Side-chain changes in a nanobody modelled against the xylose activator XylR

Target sequence: MPAKAIKVEQVLDAVGISRSNLEKRFKEEVGETIHTVIHSEKLEKARSLLVSTSLSINEISQMCGYPSLQYFYSVFKKEYDVTPKEYRDRHSEVML

Starting nanobody: EVQLVESGGGLVQAGGSLRLSCVASGISIGSYGRAWYRQPPGNERDWVATIIGDTTDYADSVKGRFTVSRDNAKNTLYLQMNSLEPEDTATYYCWDDRYDIWGQGTLVTVSS

Structure prediction before any mutation:
């Protein structure tokens, strides 16, 4: 089961450093902001579930930690240029 | 430390207008998504509008009446609400995708 979204505050609390220090150091070491990586991992998990499962789009949205199905559609379409349903229809490995 | 604070709610007569503000503090404004939600009395929180970069989306029930915008210099997200109806009565929340945080809400009451 995919984890809920990782929040930057949880990391800051664990390591005891400021947000701006963490974000700067993360970007220097990884080449991307920590939020960008978390955002990408949520979307990649959603994409994978669309292809590999028959879970409803709403269930996938909730499992990936989005506050509403409508926001999930917006952010997915911005990243992939198609809706989650269109993506599933084109790419699903699972027969319903 | 990282906060969203909504303001601009109040009592307004049907047909009136209000502008809500959501001021962010402790975070940098970027092109990441932000959204408005509302919770009518005794009901679940409903999506109202999203802004991601320059792209906006609206719930069907508010299209043409509500406009979301932002002012990056002021770290502020706006919701302009026109032609208000009693069904728009709710506590309005803003949400930030980057930090996954919510404001405390601002109450809008639309009287008939």
């Amino acid at each position: 089961m995919p984890a809920k979204a990782i929040k930057v505050e949880q990391v800051l609390d664990a390591v005891g450093i400021s947000r701006s220090n963490l974000e700067k150091r993360f970007k220097e070491e990884v080449g991307e902001t920590i939020h960008t990586v978390i955002h990408s991992e949520k979307l990649e998990k959603a994409r994978s579930l669309l292809v590999s499962t028959s879970l409803s789009i709403n269930e996938i949205s909730q499992m990936c930690g989005y506050p509403s199905l409508q926001y999930f559609y917006s952010v997915f379409k911005k990243e992939y240029d198609v809706t989650p349903k269109e993506y599933r229809d084109r790419h699903s490995e699972v027969m319903l | 430390e990282v906060q969203l604070v909504e303001s601009g709610g109040g009592l307004v007569q049907a047909g009136g207008s209000l502008r809500l503000s959501c001021v962010a503090s402790g975070i940098s404004i970027g092109s990441y998504g932000r959204a408005w939600y509302r919770q009518p009395p005794g009901n679940e929180r409903d999506w109202v509008a999203t802004i991601i970069g320059d792209t906006t989306d609206y719930a069907d029930s508010v299209k043409g009446r509500f406009t979301v915008s932002r002012d990056n210099a002021k770290n502020t997200l706006y919701l302009q609400m026109n032609s208000l109806e009693p069904e728009d009565t709710a506590t309005y929340y803003c949400w930030d995708d980057r930090y996954d945080i919510w404001g405390q809400g601002t109450l809008v009451t639309v009287s008939s």

The target was XylR, an AraC-family xylose activator from Enterobacterales, and the sequence shown may represent a single domain. The binder was a 112-residue nanobody. Both chains are numbered sequentially, without an antibody numbering scheme. All structures and outcomes here were computed, and none was confirmed by experiment.

The site was mostly helical, comprising target R19, E23, H35, T36, H39, K42, Q70, Y71, S74, V75 and K78, with K7, P67 and S68 in loops. In the starting model, the nanobody's CDR1 reached target T36, CDR2 lay along the stretch from Y71 to K78, and CDR3 met K7, H35, P67 and Y71. Framework residues covered target P67, S68 and Q70. Each variant carried one change to the nanobody and was compared with the best design so far.

D97S, in CDR3, was predicted to bind much worse. The aspartate had packed against target Y71 and hydrogen-bonded to it, whereas the serine variant could not be placed on the target with confidence. Serine is shorter and uncharged, so the carboxylate's reach, its charge or both probably mattered.

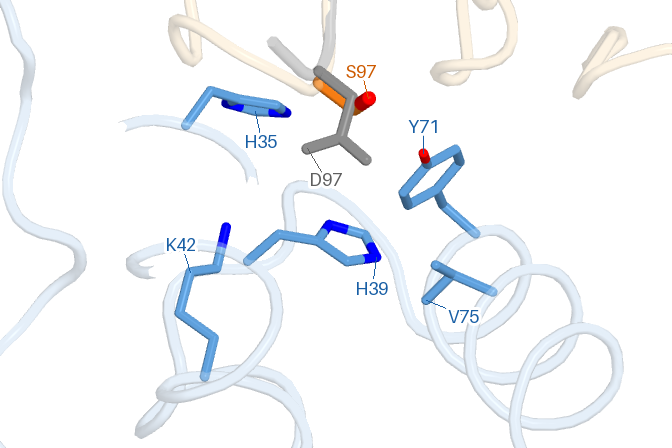
D97S laid onto the earlier design's pose near target H39, K42 and Y71, with the old side chain gray, the new one orange and target residues blue. Here and below, any dashes link polar atoms that lie close in one sampled model; the text goes by what most predictions agree on, which may be fewer bonds.

W95Y, also in CDR3, was predicted to weaken binding. Tyrosine kept the tryptophan's packing on target P67 and Y71, and binder A35 gained contact with Y71, but binder I52 lost it. The smaller ring may have filled the space less well, altering how its neighbors met the target tyrosine.

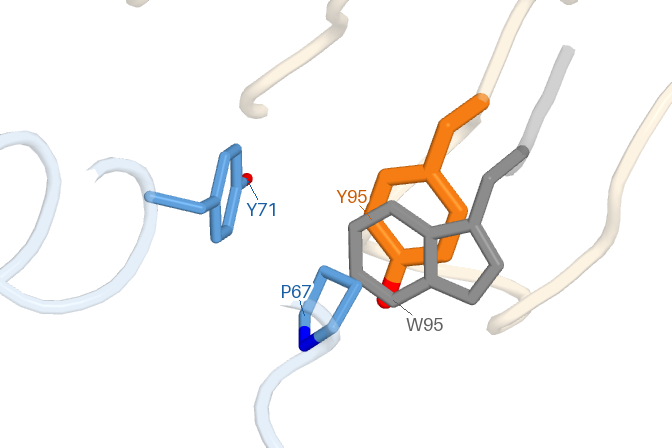
W95Y beside target P67 and Y71.

With G33L in CDR1, predicted binding was weaker. The glycine had only grazed target Y71. The leucine packed on target I57, outside the original site, with the nanobody in a different pose. This suggested that the original arrangement had little room for the added side chain.

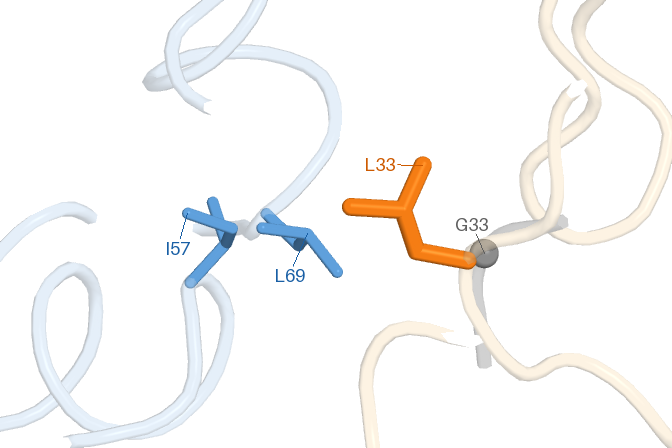
G33L near target I57 and L69, with the old binder laid onto the new pose.

G33F was predicted to bind far worse. With a rigid ring replacing the glycine near target Y71, no reliable pose emerged. Crowding was again a plausible cause, though there were no dependable contacts to inspect.

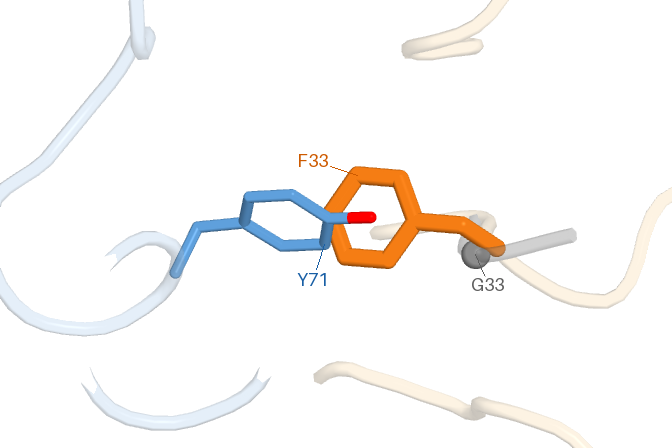
G33F laid onto the earlier design's pose beside target Y71.

R98Q, in CDR3, was predicted to strengthen binding and was carried forward. Both residues packed on target H35 and hydrogen-bonded to it through the backbone, so the contacts did not explain the gain. Removing a positive charge may have suited a site rich in lysine and arginine.

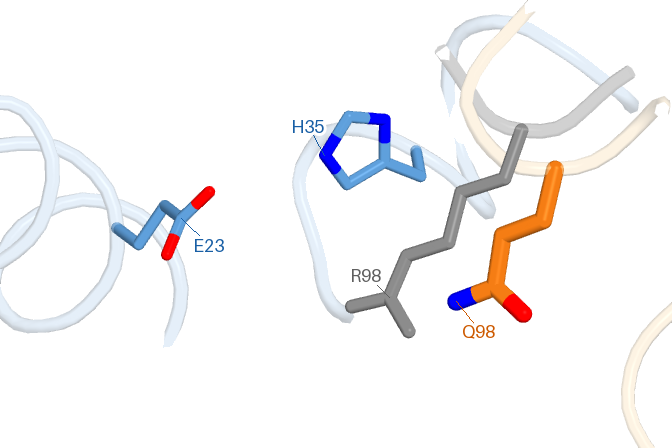
R98Q with target E23 and H35.

Y32F, in CDR1, was predicted to bind better and joined R98Q in the best design so far. The tyrosine had hydrogen-bonded to target T36 and packed on H39. Phenylalanine gave up that bond but packed on H35, T36 and H39 together. Without a hydroxyl to satisfy, the ring apparently settled more fully against this patch.

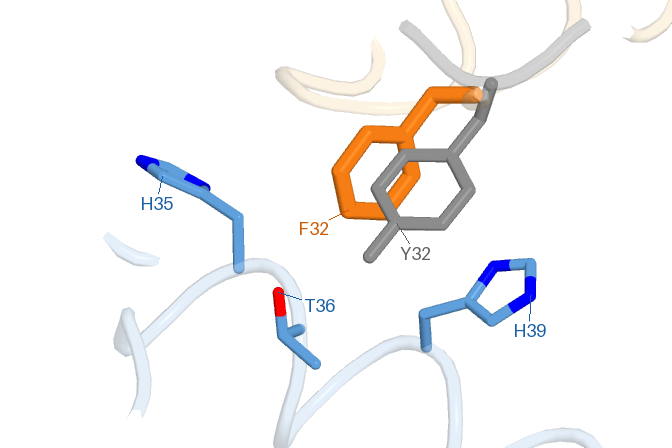
Y32F against target H35, T36 and H39.

For I52F, in CDR2, predicted binding was much weaker. Isoleucine had packed on target Y71, S74, V75 and K78, while phenylalanine retained only V75 and K78. The hydrogen bond from binder D57 to target S74 also disappeared. The broad, flat ring probably fitted this helix surface poorly and disturbed the neighboring contact.

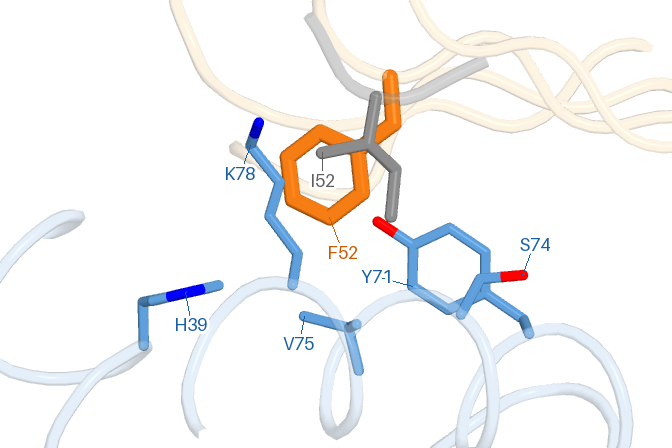
I52F among target H39, Y71, S74, V75 and K78.

I52V was predicted to bind worse. One carbon shorter than isoleucine, valine packed only on target K78, and a new backbone hydrogen bond from binder G33 to target Y71 did not make up the difference. The position seemed to need isoleucine's reach as well as its hydrophobicity.

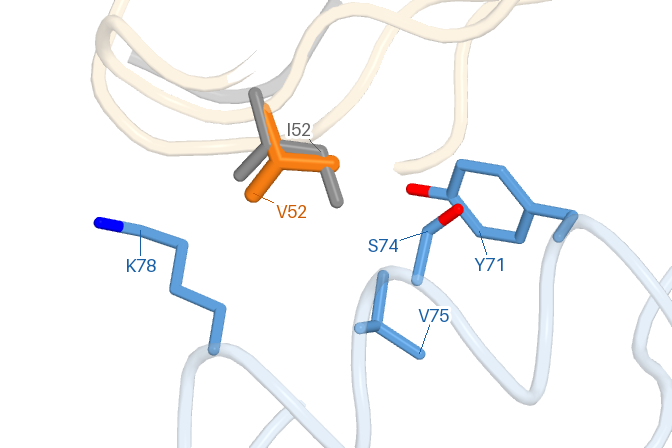
I52V with target Y71, S74, V75 and K78.

G53D, in CDR2, left predicted binding about the same and was not kept. Glycine had made no consistent target contact. Aspartate packed on target K78 and formed a salt bridge with it, but binder I52 lost its packing on target Y71. The gain and loss may have cancelled.

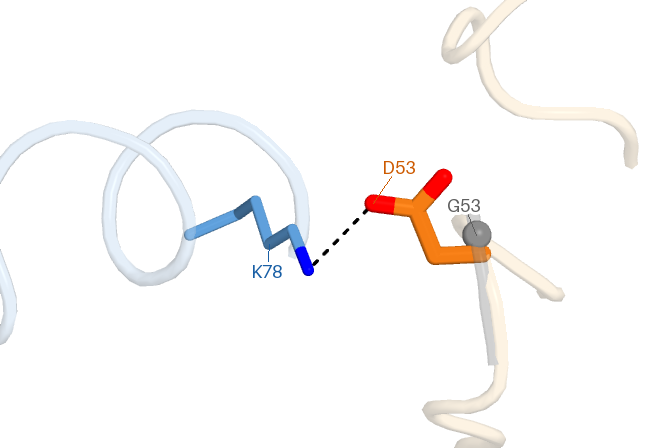
G53D beside target K78.

T55D, further along CDR2, also made little difference to predicted binding and was set aside. It exchanged threonine's hydrogen bond to target K78 for a salt bridge. Pairing with a flexible surface lysine often yields little, because both charges must give up favorable interactions with water.

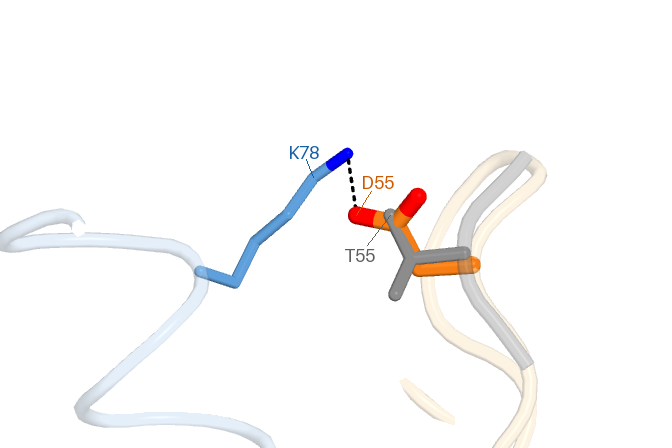
T55D with target K78.

F32H was predicted to weaken binding. Phenylalanine's packing on target H35, T36 and H39 vanished, and histidine found no stable contact, although binder D97 gained a hydrogen bond to target H39. A smaller, more polar ring appeared to be a poor substitute on this patch.

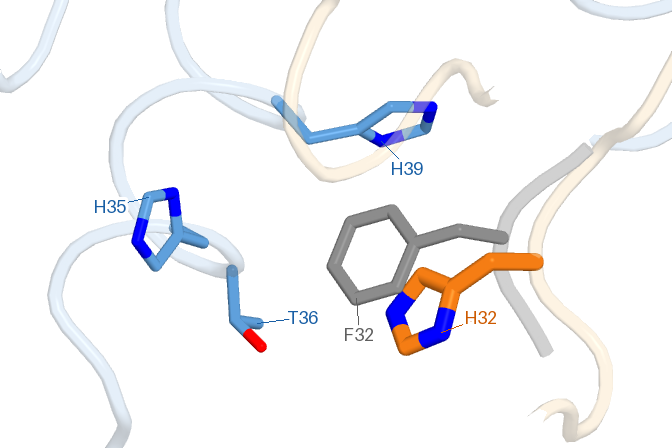
F32H near target H35, T36 and H39.

G33W was predicted to bind much worse. Unlike glycine, tryptophan packed on target H35, H39 and V75. However, binder F32 lost H35 and H39, and binder I52 lost target Y71. The indole seemed to win its contacts by displacing its neighbors, consistent with the poor tolerance of leucine and phenylalanine here.

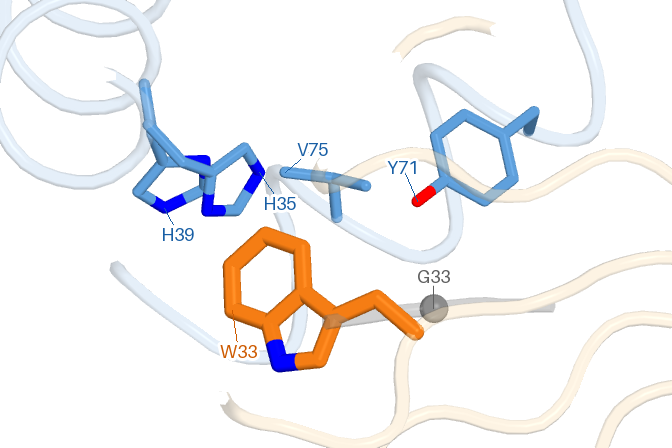
G33W among target H35, H39, Y71 and V75.

Predicted binding was weaker with Y99I, in CDR3. The tyrosine had packed on target R19 and H35, whereas isoleucine merely brushed target E9. An aromatic face can lie against both arginine and histidine, and the shorter, branched side chain probably could not span them.

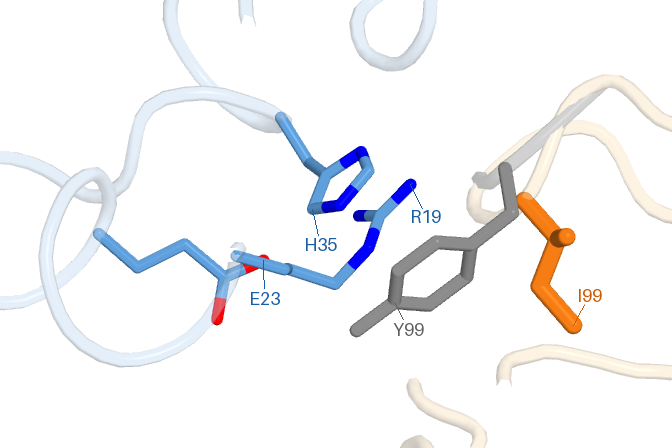
Y99I with target R19, E23 and H35.

Q98R, which restored the original arginine, was predicted to bind worse. The packing and backbone hydrogen bond to target H35 were again unchanged. The contacts still offered no explanation, but the preference for glutamine had now held with either tyrosine or phenylalanine at binder position 32.

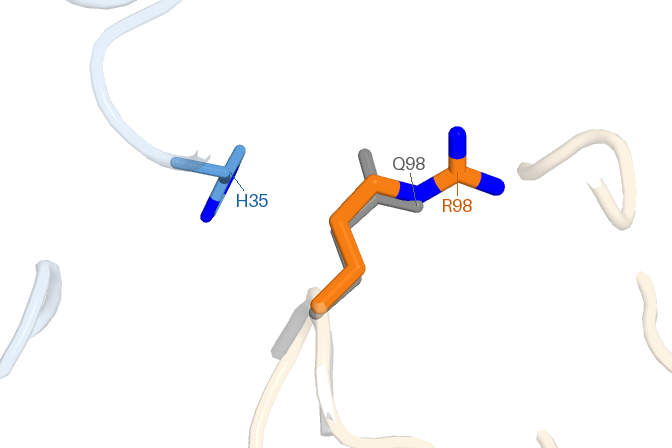
Q98R beside target H35.

F32G was predicted to weaken binding. Removing the side chain left no lasting contact where the ring had covered target H35, T36 and H39. Together with the tyrosine and histidine results, this pointed to nonpolar ring packing as the useful feature of the position.

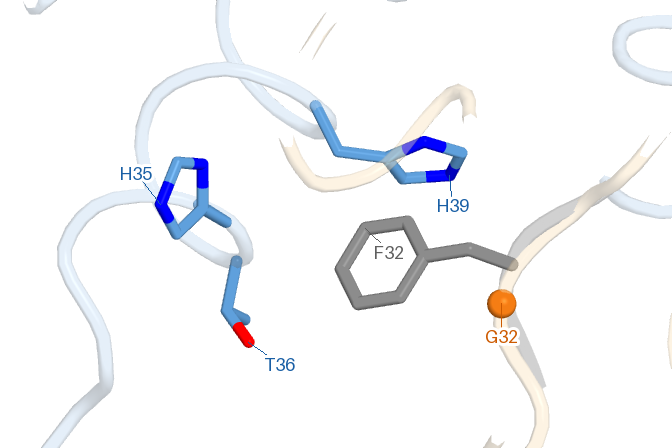
F32G near target H35, T36 and H39.

With W95D, predicted binding was far weaker. Tryptophan had covered target P67 and Y71, and the aspartate variant had no trustworthy pose. A small, charged group would leave those rings uncovered and be costly to bury, which fitted the milder penalty for tyrosine.

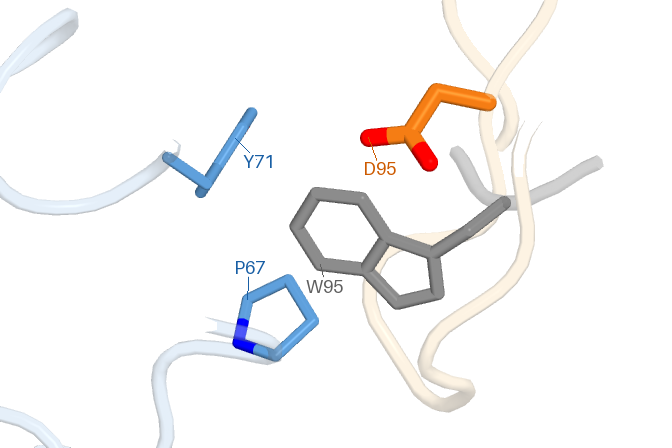
W95D laid onto the earlier design's pose beside target P67 and Y71.

T50S, in CDR2, was predicted to bind about as well as the best design so far, which stayed in place. Serine packed on target Y71 just as threonine had, suggesting that the threonine's methyl group contributed little.

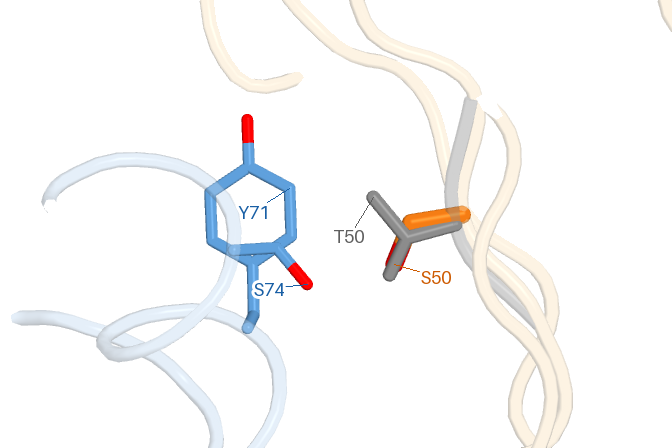
T50S with target Y71 and S74.

T55G left predicted binding essentially unchanged and was not adopted. Glycine lost the hydrogen bond to target K78 and made no regular contact in its place. Since threonine, aspartate and glycine all fared alike, this link to the lysine appeared dispensable.

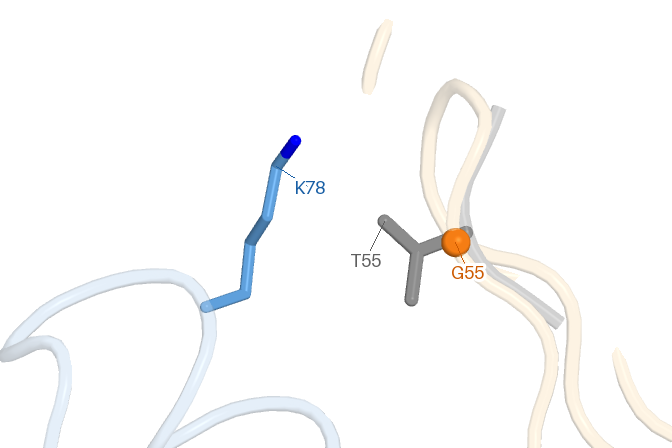
T55G near target K78.

I52R was predicted to weaken binding greatly. The isoleucine that had packed on target Y71, S74, V75 and K78 became a long, charged residue, and the complex could not be modelled with confidence. Arginine probably suited neither the nonpolar contacts nor the nearby positive charge of target K78.

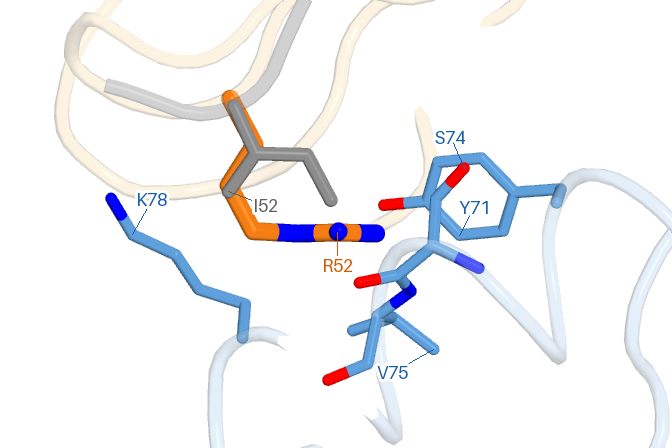
I52R laid onto the earlier design's pose near target Y71, S74, V75 and K78.

The best design overall was Y32F/R98Q, which was predicted to bind far better than the starting nanobody, with moderate confidence in its modelled interface.

Final nanobody: EVQLVESGGGLVQAGGSLRLSCVASGISIGSFGRAWYRQPPGNERDWVATIIGDTTDYADSVKGRFTVSRDNAKNTLYLQMNSLEPEDTATYYCWDDQYDIWGQGTLVTVSS

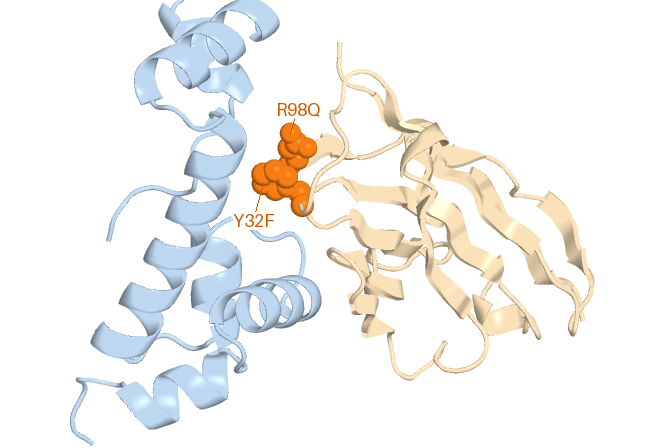
The whole final complex, with the target pale blue, the binder pale orange and the side chains that differ from the start shown as orange spheres.

The predictions favored a binder that surrounded target Y71 with well-fitted side chains. These were the large aromatic W95, which also covered target P67, the branched aliphatic I52 along the helix, and the acidic D97, which hydrogen-bonded to Y71 and in the final model also formed a salt bridge with target K42. Around target H35, they favored a nonpolar ring at binder position 32, neutral glutamine over arginine at 98, and an aromatic residue at 99 reaching target R19.

Other contacts were present, but those residues were never changed, so their importance remained untested. Binder V2 met target R19, Y37 met P67 and S68, W47 met Q70, D57 met S74, D100 met K7, and W102 met P67.

The predictions argued against bulk in place of binder G33, against shrinking W95 or D97, and against shortening, enlarging or charging I52. Binder positions 50, 53 and 55 tolerated the changes tried, but salt bridges to target K78 brought no clear gain. Overall, the models favored preserving the fit around target Y71 and H35 over adding new contacts at its expense.